# Editing a nanobody against an anti-sigma factor antagonist

The target was an anti-sigma factor antagonist from Gammaproteobacteria.

Target sequence: MSILSSKEAGVLIVMPGIRLDTQSAPETDQLIVDAITRGETRVLVDFAQTGYISSAGLRVLLKATKQLKQSGGAFGLCNANEQIREVLEISGFATIIACYASLDEALQALSA

Starting nanobody, numbered sequentially along its chain: EVQLVESGGGLVQAGGSLRLSCVASGINIGEYAHAWYRQPPGNERDWVATILDEYTFYADSVKGRFTVSRDNAKNTLYLQMNSLEPEDTATYYCWDSDYNIWGQGTLVTVSS

A model of the two together, with the target as the first chain:
């Protein structure tokens, strides 16, 4: 199984499974949307167990970025492997979504 | 066979406008993230703009002057370039996220 979530220092941490793709993106999207609706304003996607992202996954990240920006919140990513980081960089996503090397760095940035 | 083919480049005076096209075959351009890059003579490729669904975003150097769009019926990605400057001189490439492929490029030269 696949997606996990937890909360630390006021930040909701969402950890997708081994792939964030067409099959898993809807569950990830629903979890984030529900959390924002409940009032979460600081959300972090942790890629520690994720090896691949597709355009379906990128859509989830873009949607979350836009929703949290509109509500004055913050959205970030951490622990992207080389493959995921390459996609984020070539697609230009790294210019609009804060990407952190580690969970600790992300929590420091988002919990302030 | 999956292929991207850019066209529309040419010589234009500073302050002018140009529209680049990227025609895709073998893929549906409306399903994936697509980016425009440019490579100035003797330099590395620089990110210009990205489109995924209704989301568009741009490098700071082109924001407000360039617009990325697409026509799914024609399977074509566009880059509308306005208020062109000599620094915009480059070979422009399009890129598809899920196949990780590039076109052959189209040269834009902006003269003063």

Binding was never measured; every structure and outcome here came from computational prediction.

## Step 1: Ala35 to proline, Phe57 to isoleucine

With proline in place of Ala35 and isoleucine in place of Phe57, the binder was predicted to bind more weakly. In CDR1, Ala35 had grazed target Ile90, whereas proline rested on target Ser91. In CDR2, isoleucine kept phenylalanine's contacts with target Gly92, Phe93 and Ile96. Binder Gly30 even gained a backbone hydrogen bond to target Arg59, so the contacts did not explain the decline.

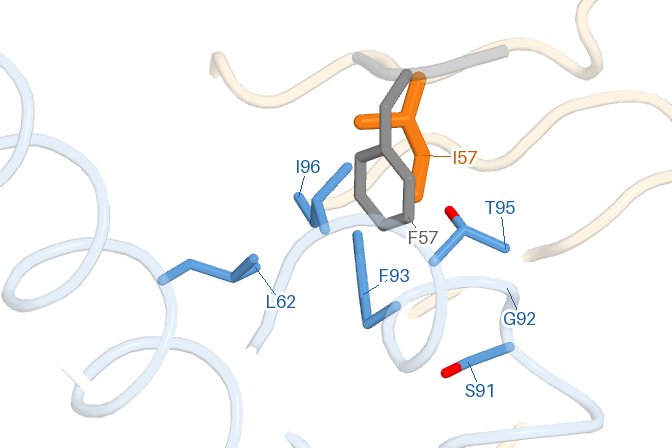
Isoleucine (orange) in place of Phe57 (gray), with target residues including Gly92, Phe93 and Ile96 in blue. Here and below, any dashes link polar atoms that lie close in one sampled model; some don't hold up in repeat predictions, and the text doesn't count them.

## Step 2: Glu31 to tyrosine, Tyr55 to phenylalanine

Tyrosine in place of Glu31 and phenylalanine in place of Tyr55 left predicted binding about the same, and neither was kept. CDR1 position 31 bonded to target Arg59 through its backbone, which a new side chain could preserve. In CDR2, the ring stayed against target Leu62 but, without its hydroxyl, no longer met target Lys66.

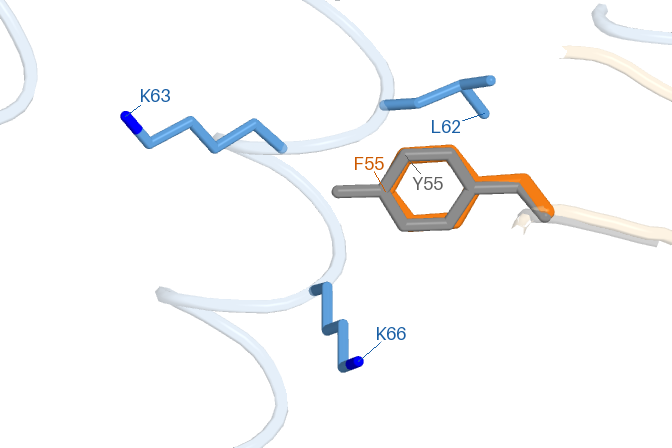
Phenylalanine in place of Tyr55, beside target Leu62, Lys63 and Lys66.

## Step 3: Leu52 to glutamate

Glutamate in place of Leu52 gave a design predicted to bind much more weakly. This CDR2 leucine had lain against target Leu58, Arg59 and Leu62, and the edited binder could not be placed reliably. Burying a charge beside two leucines probably cost more than the nearby arginine could repay.

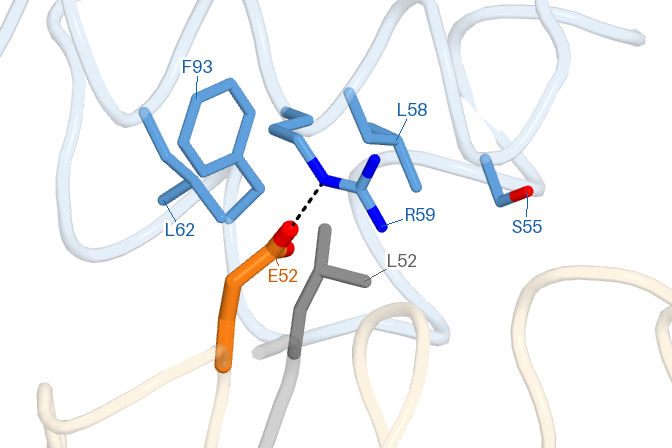
Glutamate in place of Leu52, with target Leu58, Arg59 and Leu62.

## Step 4: Phe57 to leucine, Asp98 to asparagine

A binder carrying leucine in place of Phe57 and asparagine in place of Asp98 was predicted to bind more weakly. Leucine retained target Phe93 and Ile96 but lost Gly92. In CDR3, Asp98 had hydrogen-bonded to both the backbone and side chain of target Ser55, while asparagine made no lasting contact. A carboxylate, with two accepting oxygens, plausibly suited that site better, though the edits were not separated.

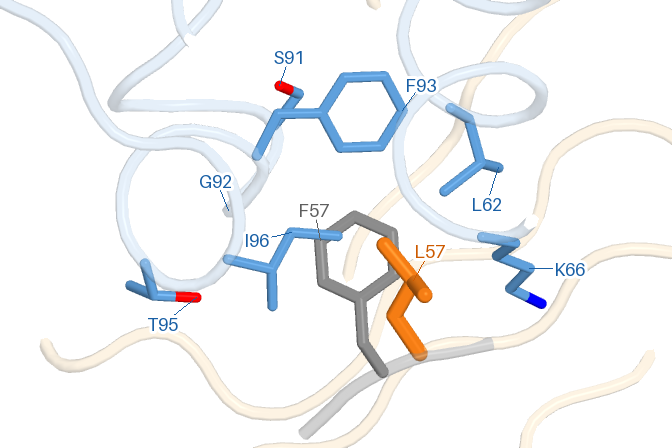
Leucine in place of Phe57, near target Gly92, Phe93 and Ile96.

## Step 5: Tyr55 to glycine, Asp98 to serine

Glycine went in place of Tyr55 and serine in place of Asp98, and the design was predicted to bind far more weakly. No trustworthy arrangement of the complex emerged. The edits removed both the ring covering target Leu62 and Lys66 and the carboxylate holding target Ser55, and either loss could have mattered.

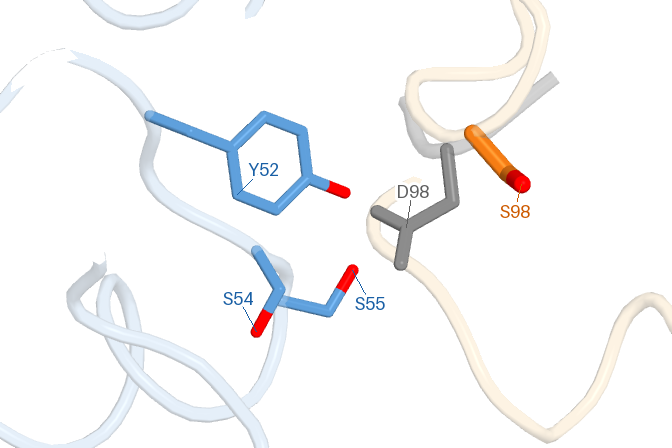
Serine in place of Asp98, with target Tyr52, Ser54 and Ser55.

## Step 6: Tyr32 to histidine

With histidine in place of Tyr32, the nanobody was predicted to bind more tightly, and it became the parent. The CDR1 tyrosine had leaned on target Ser55, which the smaller histidine only brushed. The gain belonged to this edit alone, but the reduced contact did not account for it.

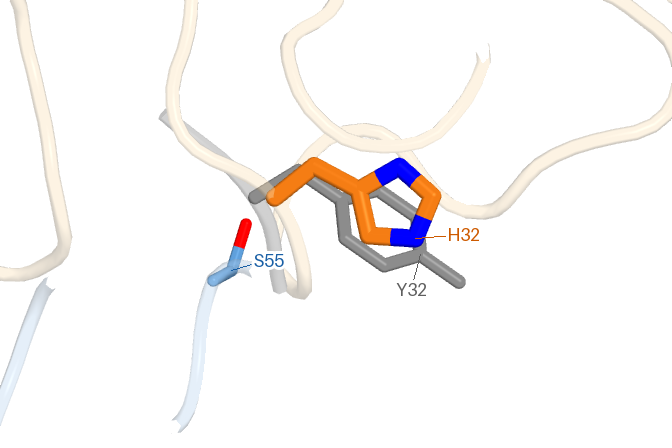
Histidine in place of Tyr32, beside target Ser55.

## Step 7: Thr50 to leucine, Ser97 to glycine

Leucine in place of Thr50 and glycine in place of Ser97 produced a binder predicted to bind much more weakly than the parent. In CDR2, leucine touched target Ser91 and Phe93 but could not make threonine's hydrogen bond to the Ser91 backbone. In CDR3, glycine gave up serine's bond to target Ser55. Binder Trp47 gained a bond to target Ser91, while binder Phe57 traded target Gly92 and Phe93 for Leu62. The new contacts apparently could not replace those lost.

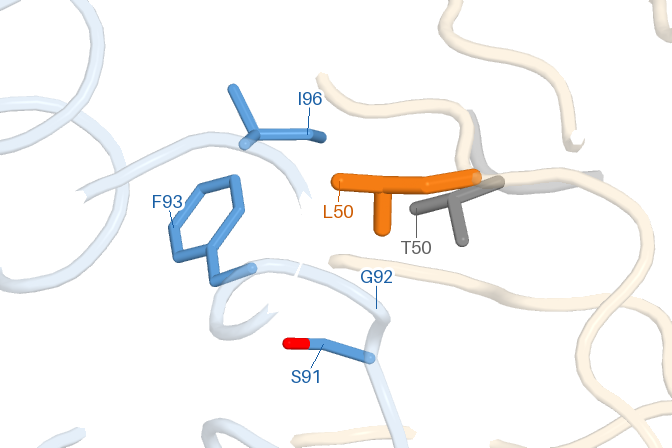
Leucine in place of Thr50, near target Ser91, Gly92 and Phe93.

## Step 8: Leu52 to valine, Ser97 to glutamate

Given valine in place of Leu52 and glutamate in place of Ser97, the design was predicted to bind far more weakly. Its position on the target was too uncertain to read. The shorter valine may have fallen short of target Leu58 and Arg59, or glutamate may have fitted poorly where serine had bonded to target Ser55.

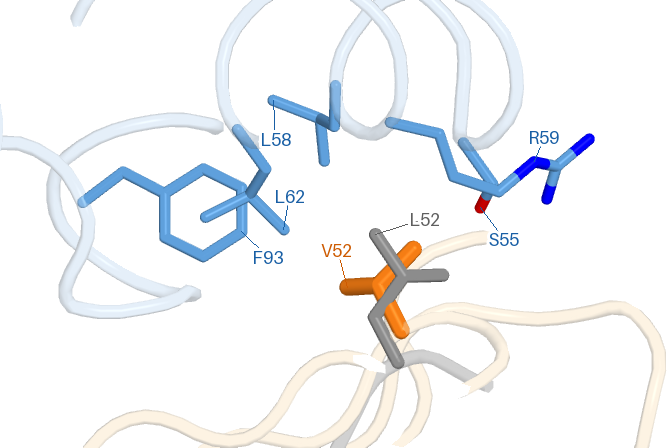
Valine in place of Leu52, with target Leu58, Arg59 and Phe93.

## Step 9: Glu31 to serine, His32 to tyrosine

Serine in place of Glu31, together with tyrosine in place of His32, yielded a design predicted to bind more weakly. The backbone bond from position 31 to target Arg59 survived, and tyrosine again leaned on target Ser55. This agreed with the preference for histidine in step 6, although serine may also have contributed.

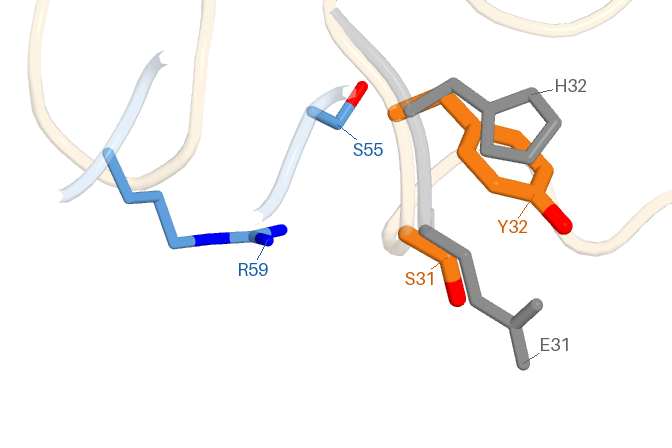
Serine in place of Glu31 and tyrosine in place of His32, with target Ser55 and Arg59.

## Step 10: Ala35 to isoleucine, Ser97 to lysine

With isoleucine in place of Ala35 and lysine in place of Ser97, predicted binding hardly changed, and the parent stayed. Isoleucine reached target Ser91, as did binder Trp47. Lysine exchanged serine's bond to target Ser55 for one to the backbone of target Ile53, and lay along target Leu58 and Val87. However, binder Tyr37 lost its hold on target Ile90, and binder Thr50 its packing against target Ser91. Gains and losses seemed to cancel.

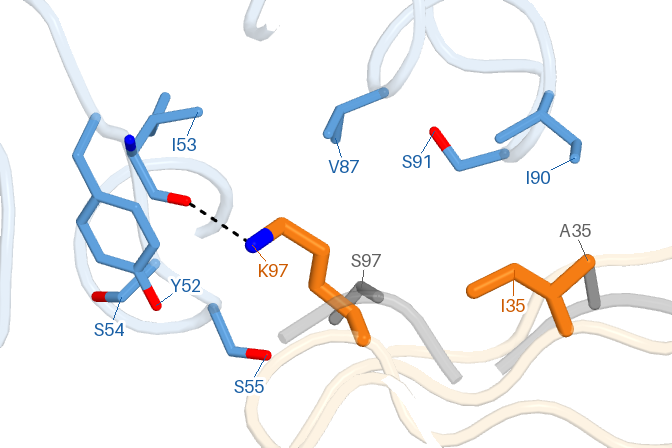
Lysine in place of Ser97 and isoleucine in place of Ala35, with target Ile53, Val87, Ile90 and Ser91.

## Step 11: His32 to tyrosine, Asn100 to arginine

The design with tyrosine in place of His32 and arginine in place of Asn100 was predicted to bind about as tightly as the parent, and was set aside. Tyrosine returned to target Ser55. In CDR3, arginine replaced asparagine's hydrogen bond to target Glu86 with one to the target Ile53 backbone, and touched target Val87. Since tyrosine alone had been less favorable, arginine may have offset it.

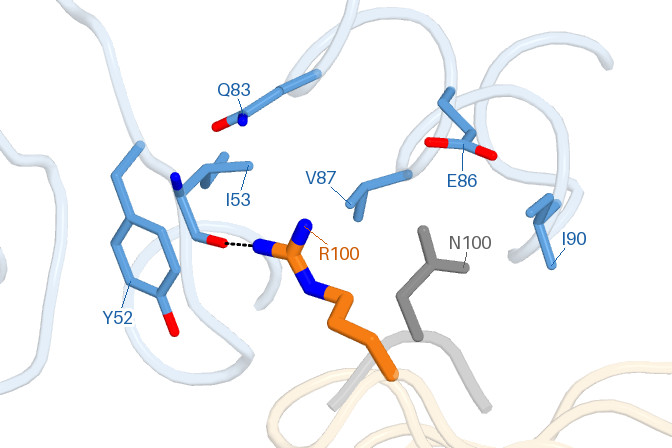
Arginine in place of Asn100, near target Ile53, Glu86 and Val87.

## Step 12: Tyr55 to phenylalanine, Trp95 to glutamate

Phenylalanine in place of Tyr55 and glutamate in place of Trp95 gave a nanobody predicted to bind much more weakly. Phenylalanine again kept target Leu62 and lost Lys66. The CDR3 tryptophan had covered target Ile90 and Ser91, whereas glutamate found no stable partner, and binder Ser97 lost its bond to target Ser55. Because phenylalanine had been tolerated in step 2, swapping a broad ring for a charge was the likelier cause.

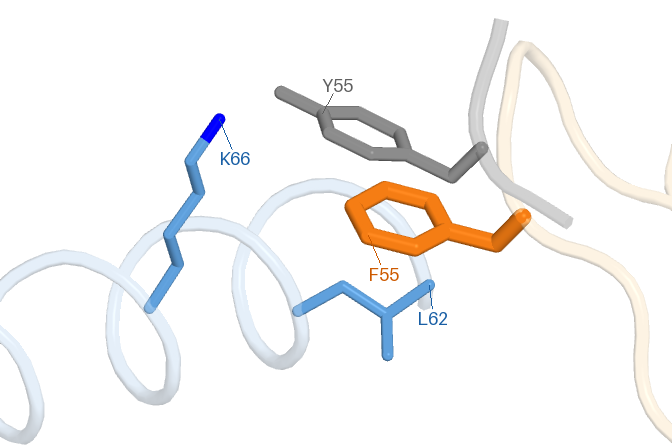
Phenylalanine in place of Tyr55, with target Leu62 and Lys66.

## Step 13: Glu31 to tryptophan, Ala33 to histidine

With tryptophan in place of Glu31 and histidine in place of Ala33, the binder was predicted to bind far more weakly. Both CDR1 positions kept their backbone bonds. Histidine added hydrogen bonds to target Ser55 and Ser91 and pressed against Leu58 and Phe93. Meanwhile, binder Tyr55, Phe57 and Asp98 lost packing against target Leu62, Gly92 and Ser55, respectively. The bulkier residue at 33 may have displaced its neighbors, though tryptophan could not be excluded.

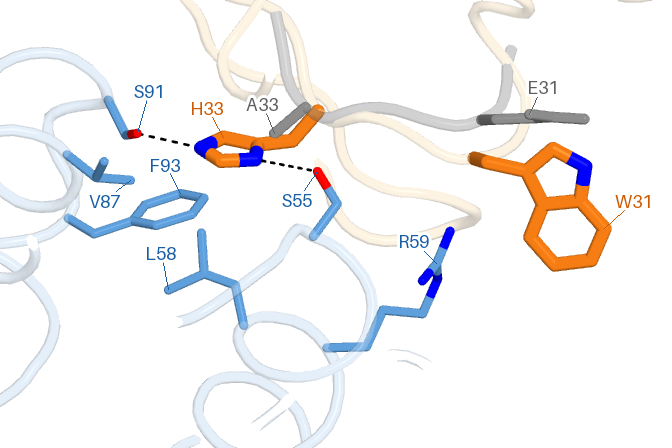
Histidine in place of Ala33 and tryptophan in place of Glu31, with target Ser55, Arg59, Ser91 and Phe93.

## Step 14: Glu31 to aspartate, Tyr55 to phenylalanine

Aspartate in place of Glu31 and phenylalanine in place of Tyr55 gave a design predicted to bind more tightly, and both were carried forward. The Asp31 backbone bonded to target Ser55 as well as Arg59, while binder Ala33 and Ser97 lost their bonds to that serine. Phenylalanine kept target Leu62 and exchanged Lys66 for Ile96, a nonpolar setting suited to a ring without a hydroxyl. It had brought no gain in step 2, so aspartate or the pairing may have mattered.

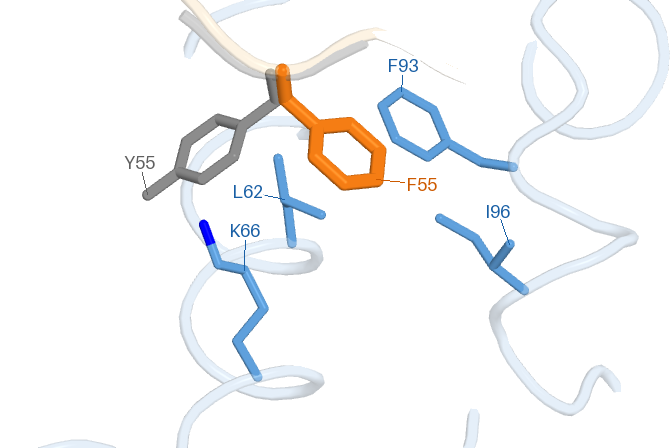
Phenylalanine in place of Tyr55, among target Leu62, Lys66, Phe93 and Ile96.

## Step 15: Phe57 to glycine, Ser97 to asparagine

Carrying glycine in place of Phe57 and asparagine in place of Ser97, the binder was predicted to bind more weakly than the new parent. Glycine abandoned target Gly92, Phe93 and Ile96, and asparagine, like serine, only skimmed the target. Binder Phe55 picked up target Phe93, but binder Trp95 and Asn100 lost target Val87 and Glu86, respectively. Either the missing ring or the disturbed CDR3 could have been responsible.

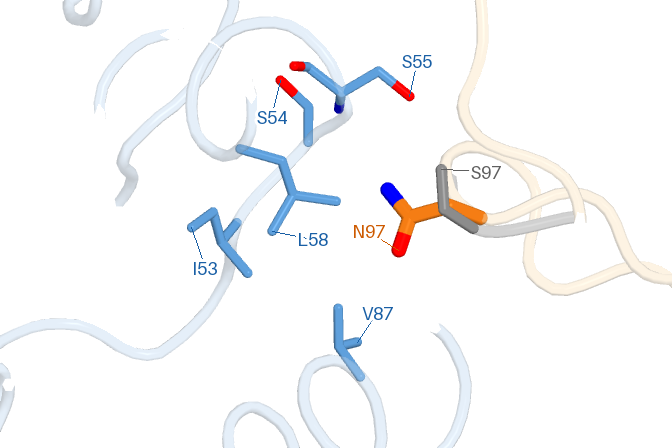
Asparagine in place of Ser97, near target Ile53, Ser55, Leu58 and Val87.

## Step 16: Ser97 to leucine

Leucine in place of Ser97 resulted in a design predicted to bind more weakly. Where serine had made only light contact, leucine settled against target Ser54, Leu58 and Val87. As in step 15, binder Trp95 lost target Val87 and binder Asn100 lost its bond to target Glu86. Leucine seemed to gain packing at its neighbors' expense. Size alone was an unlikely explanation, since the flexible lysine had been tolerated in step 10.

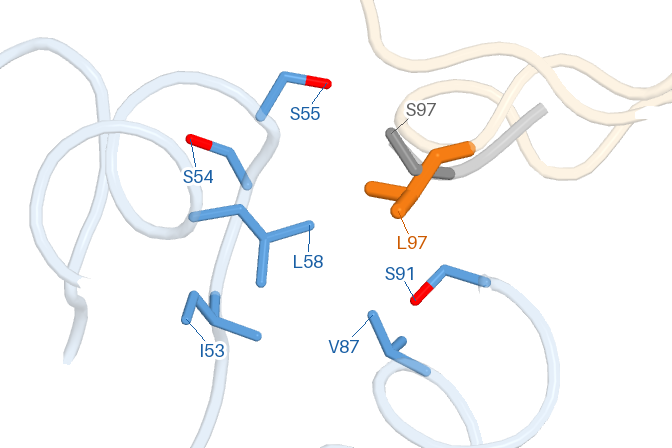
Leucine in place of Ser97, with target Ser54, Leu58 and Val87.

## Step 17: Glu54 to aspartate, Phe57 to leucine

With aspartate in place of Glu54 and leucine in place of Phe57, the nanobody was predicted to bind more tightly, and both edits were kept. Neither acid at CDR2 position 54 held a contact, and leucine only grazed the target's Gly92 to Ile96 stretch, where phenylalanine had rested. Elsewhere, binder Thr50 reached target Phe93, and binder Ala33 and Ser97 regained their bonds to target Ser55 as binder Asp31 released it. The benefit may have been indirect and dependent on context, since Leu57 had accompanied a decline in step 4.

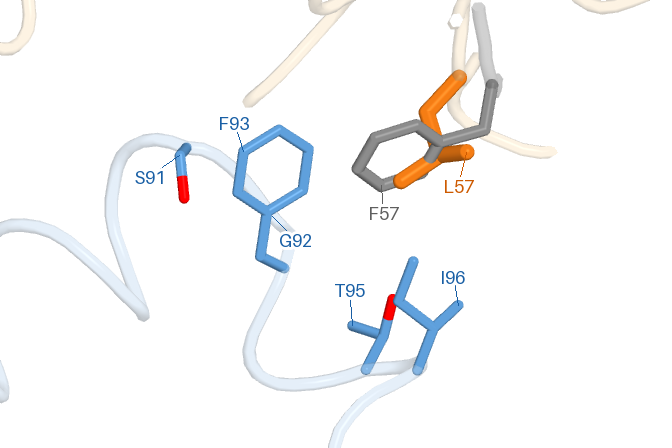
Leucine in place of Phe57, beside target Gly92, Phe93, Thr95 and Ile96.

## The resulting design

The best design came from step 17 and was predicted to bind much more tightly than the start, with a confidently modelled interface. It carried Asp31, His32, Asp54, Phe55 and Leu57.

Final sequence: EVQLVESGGGLVQAGGSLRLSCVASGINIGDHAHAWYRQPPGNERDWVATILDDFTLYADSVKGRFTVSRDNAKNTLYLQMNSLEPEDTATYYCWDSDYNIWGQGTLVTVSS

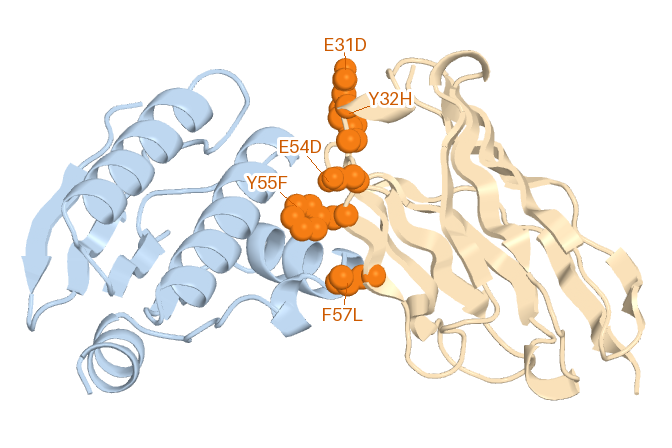
The whole final complex, with the target pale blue, the binder pale orange and side chains that differ from the start as orange spheres.

## What the predictions favored

The predictions favored nonpolar cover for the target's hydrophobic helical surfaces. Binder Leu52 lay against target Arg59 and Phe93, binder Phe55 against target Leu62, and binder Trp95 over target Val87 and Ile90. The framework aromatics Tyr37, Trp47 and Trp102 also contacted the target but were never varied.

Around that cover, they favored short polar side chains: binder Ser97 and Asp98 for target Ser55, binder Thr50 for the target Ser91 backbone, and binder Asn100 for target Glu86. The binder's unedited Asp53 formed a salt bridge with target Arg59. Binder positions 31 and 33 bonded through their backbones, and histidine was preferred to tyrosine at 32.

The clearest edits to avoid were glutamate at binder position 52 and leucine at 97, each tested alone. Paired edits also cautioned against an acid at 95, bulk at 33, leucine at 50, glycine at 55 or 57, and losing the carboxylate at 98. Larger side chains often added contacts while costing others, and every predicted gain came from modestly smaller replacements in CDR1 and CDR2.